Substitutions in a nanobody against a copper transport protein

The target was a copper transport protein from Rhodobacterales.

Target sequence: MKYLIATLATALSLSAAPAIAHGMLSGSEPTDGEVLTEAPEAVLLEFSEDLEPALSKVTVTDSTGAPVETAAPVTDEGANTLRLDLPEIAPGTYKVDWSVTSVDTHSTSGSYSFTLN

Starting nanobody, numbered sequentially along the chain: DVQLVESGGGLVQPGGSLRLSCAASGRTISNYIMGWFRQAPGKAREFVVAISGSGRTEDAVSLEGRFTISRDNAKNTVYLQINSLRPEDTAVYYCASARGLRLDLERFRENIEYWGQGTLVTVSS

Folding the sequences together gives this model.
């Protein structure tokens, strides 16, 4: 992943810096800003630390702000990853909001988007 | 412990088709990059095709689309469909698994954690 450096945050800004916060999103598929021509089967998130999946949430909303109905995210042997299975989704832009708790009990959150044509 | 077990290899005629399977245990394949490599006698192991956890695929351009990866997450199994077989496709075919989300072939190659034992495909000349 190209680095995403978070600097000191204000209310609506995300800081990117060499200083890595615990539980940082280190990768995703779809990636932030990605434009797809085929609907993905899932959203996959990778984090810099192992997670407590029962304390972690991932939500997807469409361009109208309506939630996409999903089950809870899961992790498997990749305790630093979350998989959120998606139903069939229509073309449009989607926002992914994530809130995770790492095994060291720190919680972090963020968001990104992708577009399905 | 993770195991990848390939099957379906054998002797085939040129122009034929073959489907290989890779059954995984100890790892849920839908959260990982899964891929196929092959090694012909006296050659380096080379990339064939891979599938990401979200279902996106990439294949080696030199193989002209004759190799298609698919998977069945309920069976925790990945497949390789090989069409229009040629004698140069004779090789041992290996299943591989790596962490990572984005299907970046250089990162995939560098981060493979598990290999299968391989299954031999022989295309008669």
């Amino acid at each position: 992943m190209k680095y995403l450096i978070a600097t000191l945050a204000t209310a609506l800004s995300l800081s990117a810096a060499p200083a890595i916060a615990h539980g940082m999103l280190s990768g995703s598929e779809p990636t932030d800003g990605e434009v797809l021509t085929e609907a993905p089967e899932a959203v996959l998130l990778e984090f810099s630390e192992d997670l407590e999946p029962a304390l972690s949430k991932v939500t997807v909303t469409d361009s109208t702000g309506a939630p996409v109905e999903t089950a809870a995210p899961v992790t498997d042997e990749g305790a630093n990853t979350l998989r959120l299975d998606l139903p069939e989704i229509a073309p449009g832009t989607y926002k992914v909001d994530w809130s995770v708790t790492s095994v060291d009990t720190h919680s972090t959150s963020g968001s990104y988007s992708f577009t399905l044509n | 412990d993770v195991q990848l077990v390939e099957s379906g290899g054998g002797l085939v005629q040129p122009g034929g088709s073959l489907r290989l399977s890779c059954a995984a245990s100890g790892r849920t394949i839908s959260n990982y990059i899964m891929g196929w490599f092959r090694q012909a006698p006296g050659k380096a192991r080379e990339f064939v095709v891979a599938i990401s956890g979200s279902g996106r695929t990439e294949d080696a351009v030199s193989l002209e689309g004759r190799f298609t990866i698919s998977r069945d997450n309920a069976k925790n199994t990945v497949y390789l469909q090989i069409n229009s077989l040629r004698p140069e496709d004779t090789a041992v075919y290996y299943c591989a698994s790596a962490r990572g989300l984005r299907l970046d072939l250089e990162r995939f190659r560098e981060n493979i954690e598990y290999w299968g034992q391989g299954t031999l495909v022989t295309v008669s000349s």

All structures and binding changes described here were predicted by computation, and none was measured.

Round 1 introduced p.Asp59Gly + p.Arg102Asn into the binder and strengthened predicted binding. The starting design had no reliably modelled pose, and neither Gly59 in CDR2 nor Asn102 in CDR3 held a consistent contact with the target, so contacts did not explain the gain. The variant became the reference, the best design so far and the base for further substitutions.

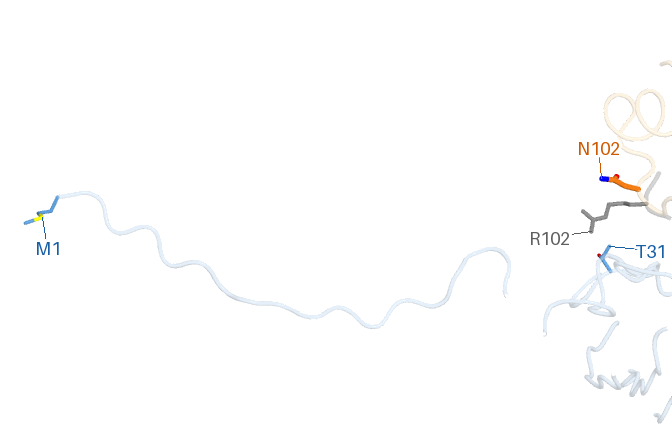
The p.Arg102Asn substitution, with the old side chain in gray, the new one in orange, and target Met1 and Thr31 in blue. Only one of the repeated predictions is pictured each time, with dashes for its possible hydrogen bonds; only those that persist from model to model count as bonds in the text.

In round 2, judged against the reference, p.Ser30Asp + p.Tyr32Asn in CDR1 conferred diminished predicted binding. Binder Ser30 had rested against target Arg83 and formed a backbone hydrogen bond to it, while binder Tyr32 had packed against and hydrogen-bonded to target Asp76. The variant could not be placed with confidence. A new carboxylate near the target's Asp76 may have been repelled, or the aromatic ring may have been missed. The reference was kept.

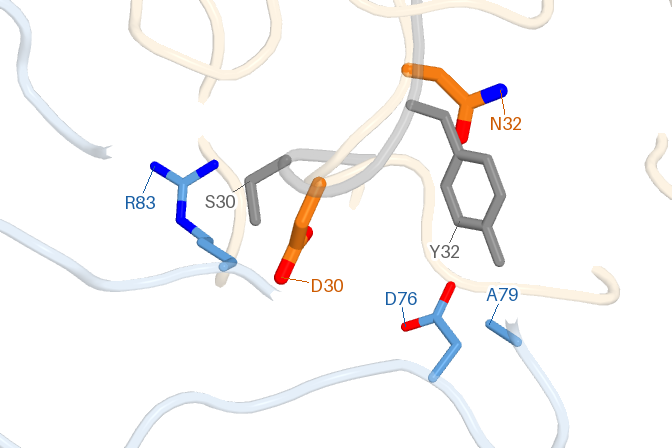
The p.Ser30Asp + p.Tyr32Asn substitutions, with target Asp76, Ala79 and Arg83.

In round 3, the CDR1 substitutions p.Thr28Ser + p.Asn31Thr greatly enhanced predicted affinity. Binder residue 28 kept its backbone hydrogen bond to target Asp76 but lost the one from its side chain. Where binder Asn31 had leaned on target Arg83, Thr31 settled against target Leu44 and Thr81, a strand surface that plausibly suited its methyl group. The backbones of binder Ser54 and Asn102 also gained hydrogen bonds to target Glu29. In exchange, binder Tyr32 lost its hydrogen bond to target Asp76, and framework Arg71 its salt bridge to target Glu41. Both substitutions were carried forward, their separate contributions unknown.

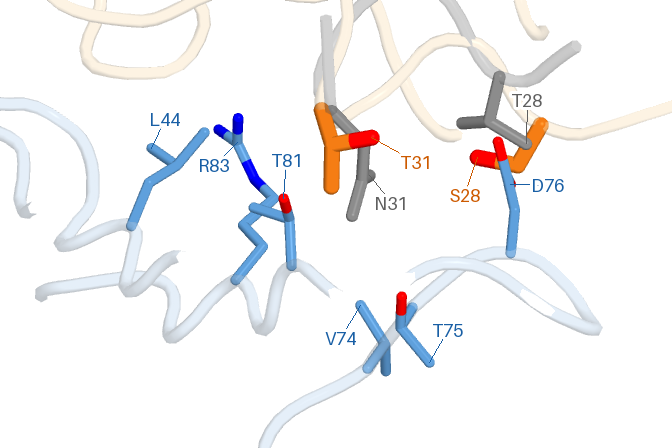
The p.Thr28Ser + p.Asn31Thr substitutions, with target Leu44, Asp76, Thr81 and Arg83.

In round 4, the predicted affinity of the p.Thr31Val + p.Ser54Phe variant decreased sharply, and no dependable pose emerged. Valine preserved the shape of binder Thr31, which had lain against target Leu44 and Thr81, but lacked its hydroxyl. In CDR2, Ser54 had hydrogen-bonded to target Glu29 through both side chain and backbone, and to target Glu41 backbone to backbone. A phenyl ring could not supply the side-chain bond and may have crowded the others. Neither change was kept.

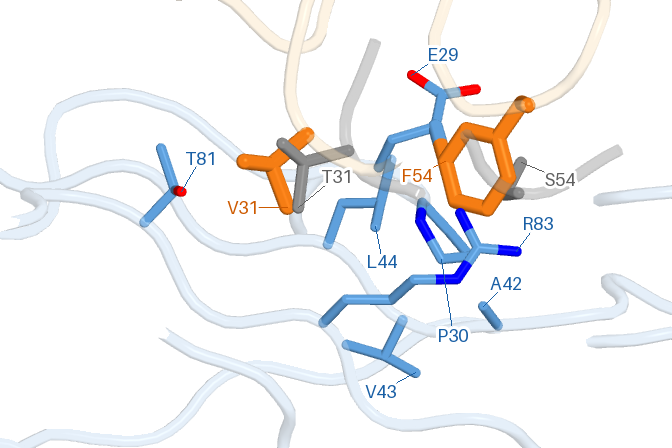
The p.Thr31Val + p.Ser54Phe substitutions, with target Glu29, Leu44 and Thr81.

Under p.Thr31Glu + p.Arg56His in round 5, computed affinity moved steeply downward, and the binder's placement became uncertain. Glutamate brought a charge to the position that had packed against target Leu44 and Thr81. Histidine, being shorter and mostly neutral, was a poor stand-in for CDR2 Arg56, which had formed salt bridges with target Glu29 and Glu34. Both changes made the binder more negative, probably a handicap at this acidic site. The reference stood.

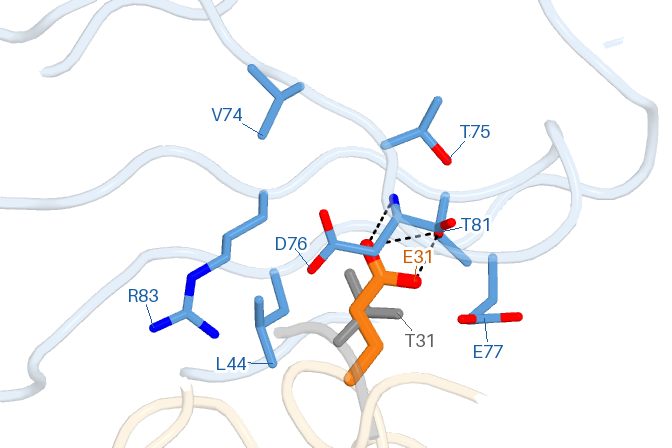
The p.Thr31Glu substitution, with target Leu44, Asp76, Thr81 and Arg83.

In round 6, p.Arg27Asn + p.Ser28Thr strengthened predicted binding. Arg27 in CDR1 had only grazed target Asp76 and Glu77, whereas Asn27 packed against Glu77 and hydrogen-bonded to its backbone. Binder residue 28, now threonine again, bonded to target Asp76 through its side chain instead of its backbone. That aspartate also gained hydrogen bonds from the side chain of binder Ser30 and the backbones of binder Ser30 and Thr31. Short polar groups apparently fitted this acidic loop better than a long cation did. This variant became the reference.

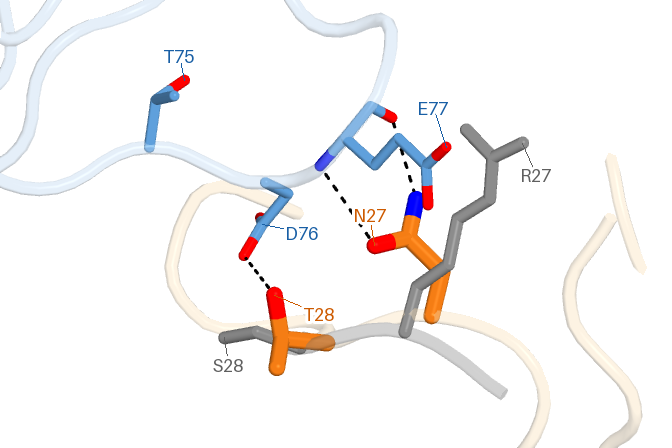
The p.Arg27Asn + p.Ser28Thr substitutions, with target Thr75, Asp76 and Glu77.

Judged against that reference, p.Ile29Met + p.Tyr32Ile in round 7 conferred much weaker modelled binding. Binder Ile29 had scarcely reached target Asp76, while Met29 packed against target Thr75, Asp76 and Thr81 and made a backbone hydrogen bond to Asp76. Binder Ile32, however, gave up the tyrosine's packing on that aspartate and merely brushed target Leu44. The pose shifted, and although some contacts formed elsewhere, binder Asn27 let go of target Glu77 and binder Ser30 lost its backbone bond to Asp76. The added packing seemed not to repay the disturbance to CDR1, and the pair was discarded.

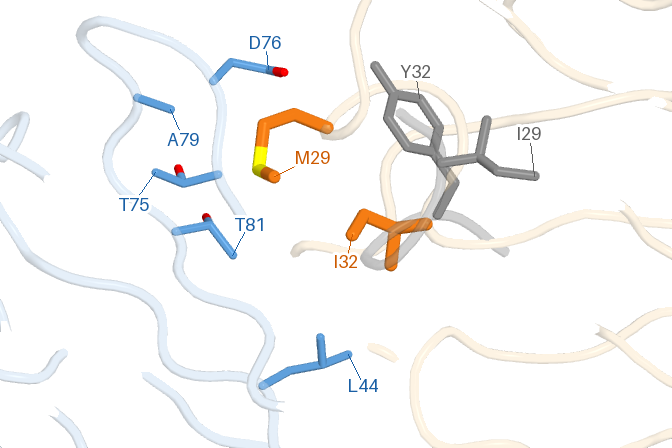
The p.Ile29Met + p.Tyr32Ile substitutions, with the old binder laid onto the new pose beside target Leu44, Thr75, Asp76 and Thr81.

In round 8, the p.Ser30Gly + p.Ser52Phe substitutions greatly reduced predicted affinity. Binder Gly30 retained the backbone bond to target Arg83 but none to target Asp76. In CDR2, Phe52 hardly touched target Glu29, to which the serine had hydrogen-bonded. Binder Asn27, Tyr32 and Ser54 lost contacts too, although binder Leu101 gained one with target Leu45. Each substitution took a hydroxyl away from a carboxylate, a likely source of the loss. The reference was unchanged.

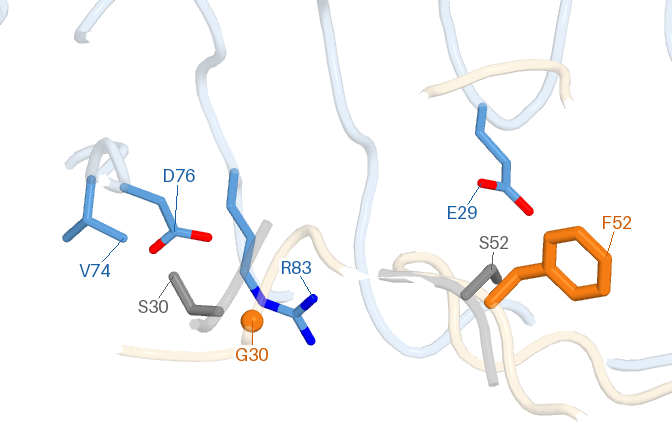
The p.Ser30Gly + p.Ser52Phe substitutions, with target Glu29, Asp76 and Arg83.

In round 9, the expected affinity of the p.Tyr32Lys + p.Leu101Ile variant decreased markedly. Despite its complementary charge, binder Lys32 made only glancing contact with target Asp76, where the tyrosine had packed. In CDR3, Leu101 had covered target Gly27, Ser28, Glu29, Leu44 and Glu46, and isoleucine kept all but Glu29. The backbone bonds from binder Ser54 and Asn102 to that glutamate disappeared, as did the packing of binder Thr31 on target Leu44. Branching nearer the backbone may have altered how CDR3 sat, though losing the ring could also have been responsible. Both changes were dropped.

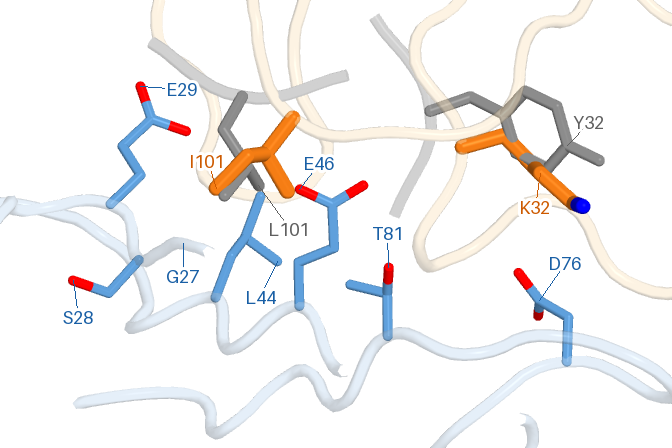
The p.Tyr32Lys + p.Leu101Ile substitutions, with target Glu29, Leu44, Glu46 and Asp76.

Under p.Asn27Lys + p.Leu101Phe in round 10, predicted affinity moved far downward. Binder Lys27 only skimmed target Glu77, without the asparagine's hydrogen bond. Binder Phe101 reached further, to target Leu45 and Thr81, but left target Glu29. Again binder Thr31 came off target Leu44, and binder Ser54 lost its backbone bond to Glu29. The larger ring may have widened its footprint at its neighbours' expense. The reference was retained.

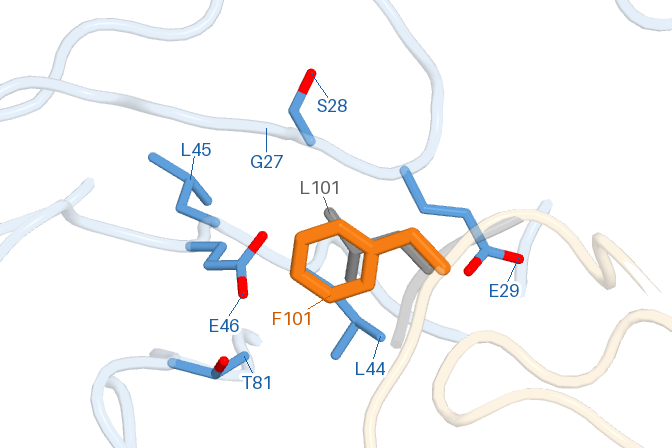
The p.Leu101Phe substitution, with target Glu29, Leu44, Leu45 and Thr81.

In round 11, p.Ile29Tyr + p.Gly53Lys severely weakened predicted binding, leaving no trustworthy pose. Binder Ile29 had been in marginal contact with target Asp76, and the backbone of CDR2 Gly53 had hydrogen-bonded to target Arg83. Lysine would have brought bulk and a like charge toward that arginine, while tyrosine may have been too large for CDR1 to keep its shape. Neither was adopted.

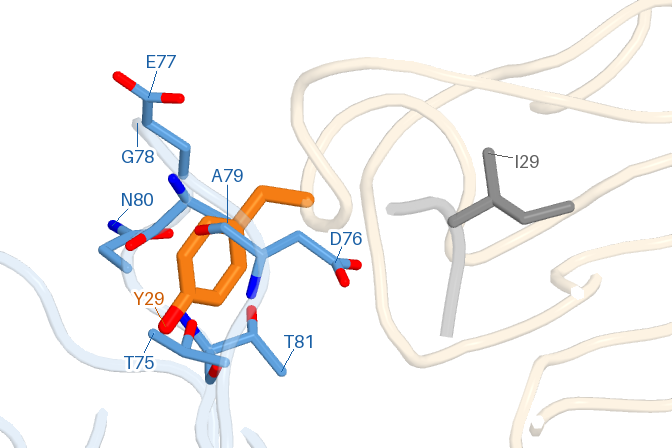
The p.Ile29Tyr substitution, with the variant laid onto the reference pose beside target Thr75, Asp76 and Thr81.

Compared with the reference, p.Asn27Gln + p.Ser30Arg in round 12 conferred greatly diminished computed binding. Binder Gln27, longer by a methylene, still lay against target Glu77 but no longer bonded to its backbone. Binder Arg30 kept the backbone bonds to target Asp76 and Arg83, packed against target Val74 and Arg83, and replaced the serine's side-chain hydrogen bond to Asp76 with a salt bridge. Yet binder Thr31 lost its packing on target Leu44, and binder Ser54 and Leu101 each lost a contact with target Glu29. The salt bridge apparently could not offset these losses, and the pair was set aside.

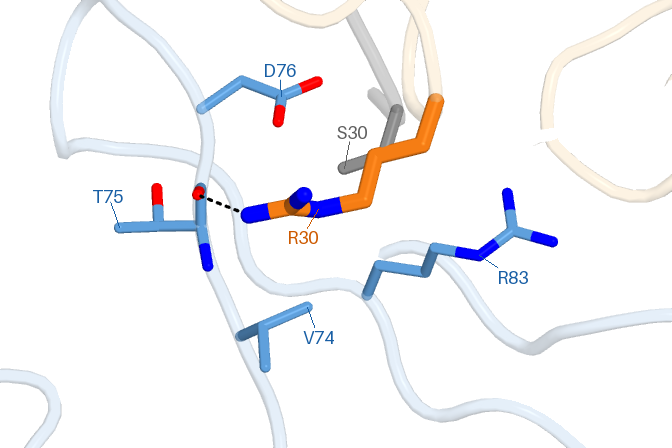
The p.Ser30Arg substitution, with target Val74, Asp76 and Arg83.

In round 13, the p.Ser52Asp + p.Leu101Thr substitutions sharply reduced predicted affinity, and the complex could not be modelled reliably. Binder Ser52 had hydrogen-bonded to target Glu29, which an aspartate would be expected to repel. Threonine, smaller and more polar than binder Leu101, probably covered less of the target strands around Gly27 and Leu44. The reference stayed in place.

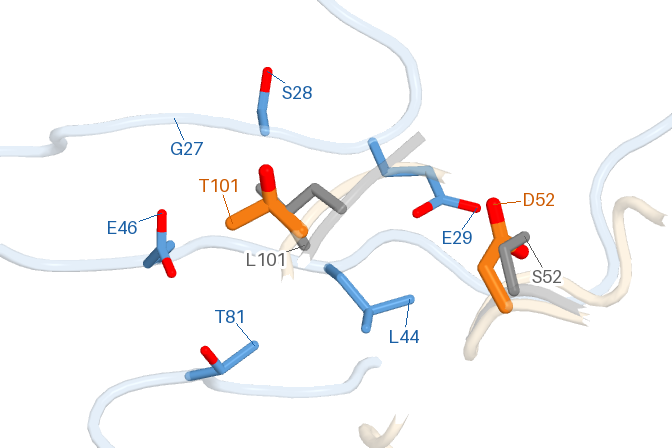
The p.Ser52Asp + p.Leu101Thr variant laid onto the reference pose, with target Gly27, Glu29, Leu44 and Glu46.

In round 14, the modelled affinity of the p.Arg56Tyr + p.Asn102Arg variant decreased greatly, and its pose was unresolved. Tyrosine could not reproduce the salt bridges from binder Arg56 to target Glu29 and Glu34. Binder Asn102 had hydrogen-bonded to the backbone of target Ser28, and had held target Glu29 through packing and its own backbone. Restoring the original arginine there preserved the net charge, which suggested that side-chain fit and the placement of charge mattered. The variant was not pursued.

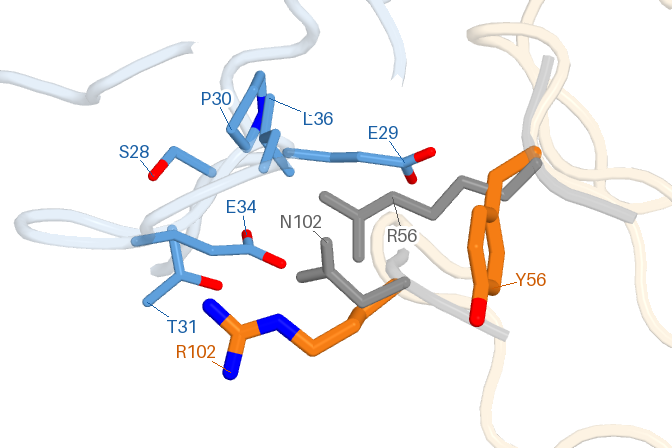
The p.Arg56Tyr + p.Asn102Arg variant laid onto the reference pose, with target Ser28, Glu29 and Glu34.

Under p.Asn27Arg + p.Ser30Lys in round 15, predicted affinity fell steeply, with no convincing pose. Binder Asn27 and Ser30 had used their short side chains to bond to the target's Glu77 backbone and Asp76, respectively. Long, flexible cations presumably could not reproduce that close geometry, however acidic the loop. The reference held.

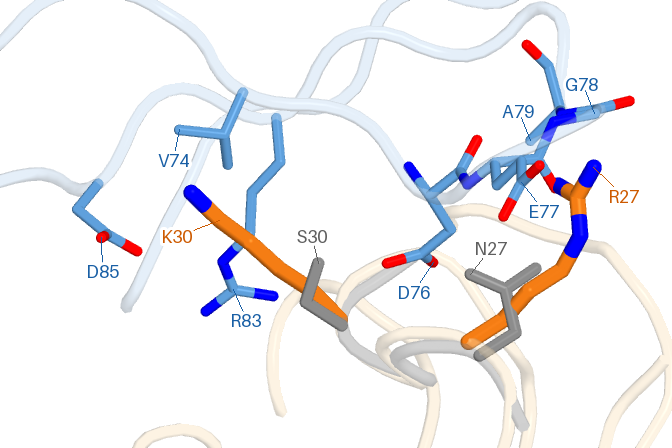
The p.Asn27Arg + p.Ser30Lys variant laid onto the reference pose, with target Asp76, Glu77 and Arg83.

In round 16, p.Thr28Ile + p.Ser30Gly weakened predicted binding. Both substitutions removed hydroxyls that had bonded to target Asp76. Binder Ile28 just brushed target Glu77, and binder Gly30 kept only its backbone bond to target Arg83. Binder Asn27 also lost its hold on Glu77, and binder Thr31 its backbone bond to Asp76. New packing of binder Val2 on target Glu77 and a regained salt bridge from binder Arg71 to target Glu41 seemingly fell short of compensating. The pair was not kept.

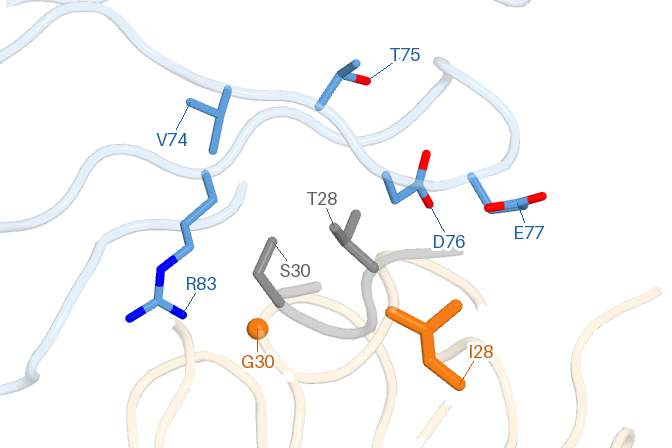
The p.Thr28Ile + p.Ser30Gly substitutions, with target Asp76, Glu77 and Arg83.

The best design overall was the reference from round 6, predicted to bind far better than the start and modelled with a confident interface. It carried p.Arg27Asn + p.Asn31Thr + p.Asp59Gly + p.Arg102Asn, position 28 having returned to threonine.

Final sequence: DVQLVESGGGLVQPGGSLRLSCAASGNTISTYIMGWFRQAPGKAREFVVAISGSGRTEGAVSLEGRFTISRDNAKNTVYLQINSLRPEDTAVYYCASARGLNLDLERFRENIEYWGQGTLVTVSS

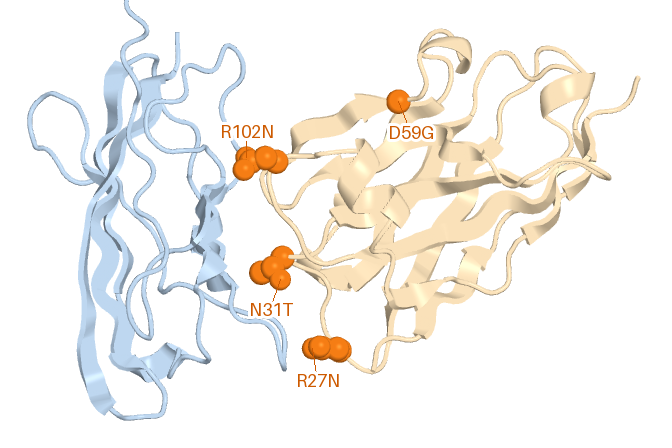
The whole final complex, with the target in pale blue, the binder in pale orange, and side chains that differ from the start as orange spheres.

The predictions favored a binder that met the target's carboxylates mainly with short, neutral hydrogen-bond donors. In CDR1, that meant Asn27 for the backbone of target Glu77 and hydroxyls at positions 28, 30 and 31 for target Asp76, with binder Tyr32 packed alongside and binder Thr31 also resting on target Leu44 and Thr81. In CDR2, they favored Ser52 and Ser54 for target Glu29, Gly53 for target Arg83, and Arg56 for salt bridges to target Glu29 and Glu34. In CDR3, they favored Leu101 across the target's strands and Asn102 beside target Ser28 and Glu29.

They disfavored long cations at binder positions 27 and 30, acids at 30, 31 and 52, added bulk at 29 and 52 to 54, and the replacements tried for Tyr32, Arg56 and Leu101. Because substitutions came in pairs, these preferences remained inferences for any single position. Across the rounds, the predictions favored keeping the hydrogen bonds around target Glu29 and Asp76 intact together over gaining a larger contact or an extra salt bridge at their expense.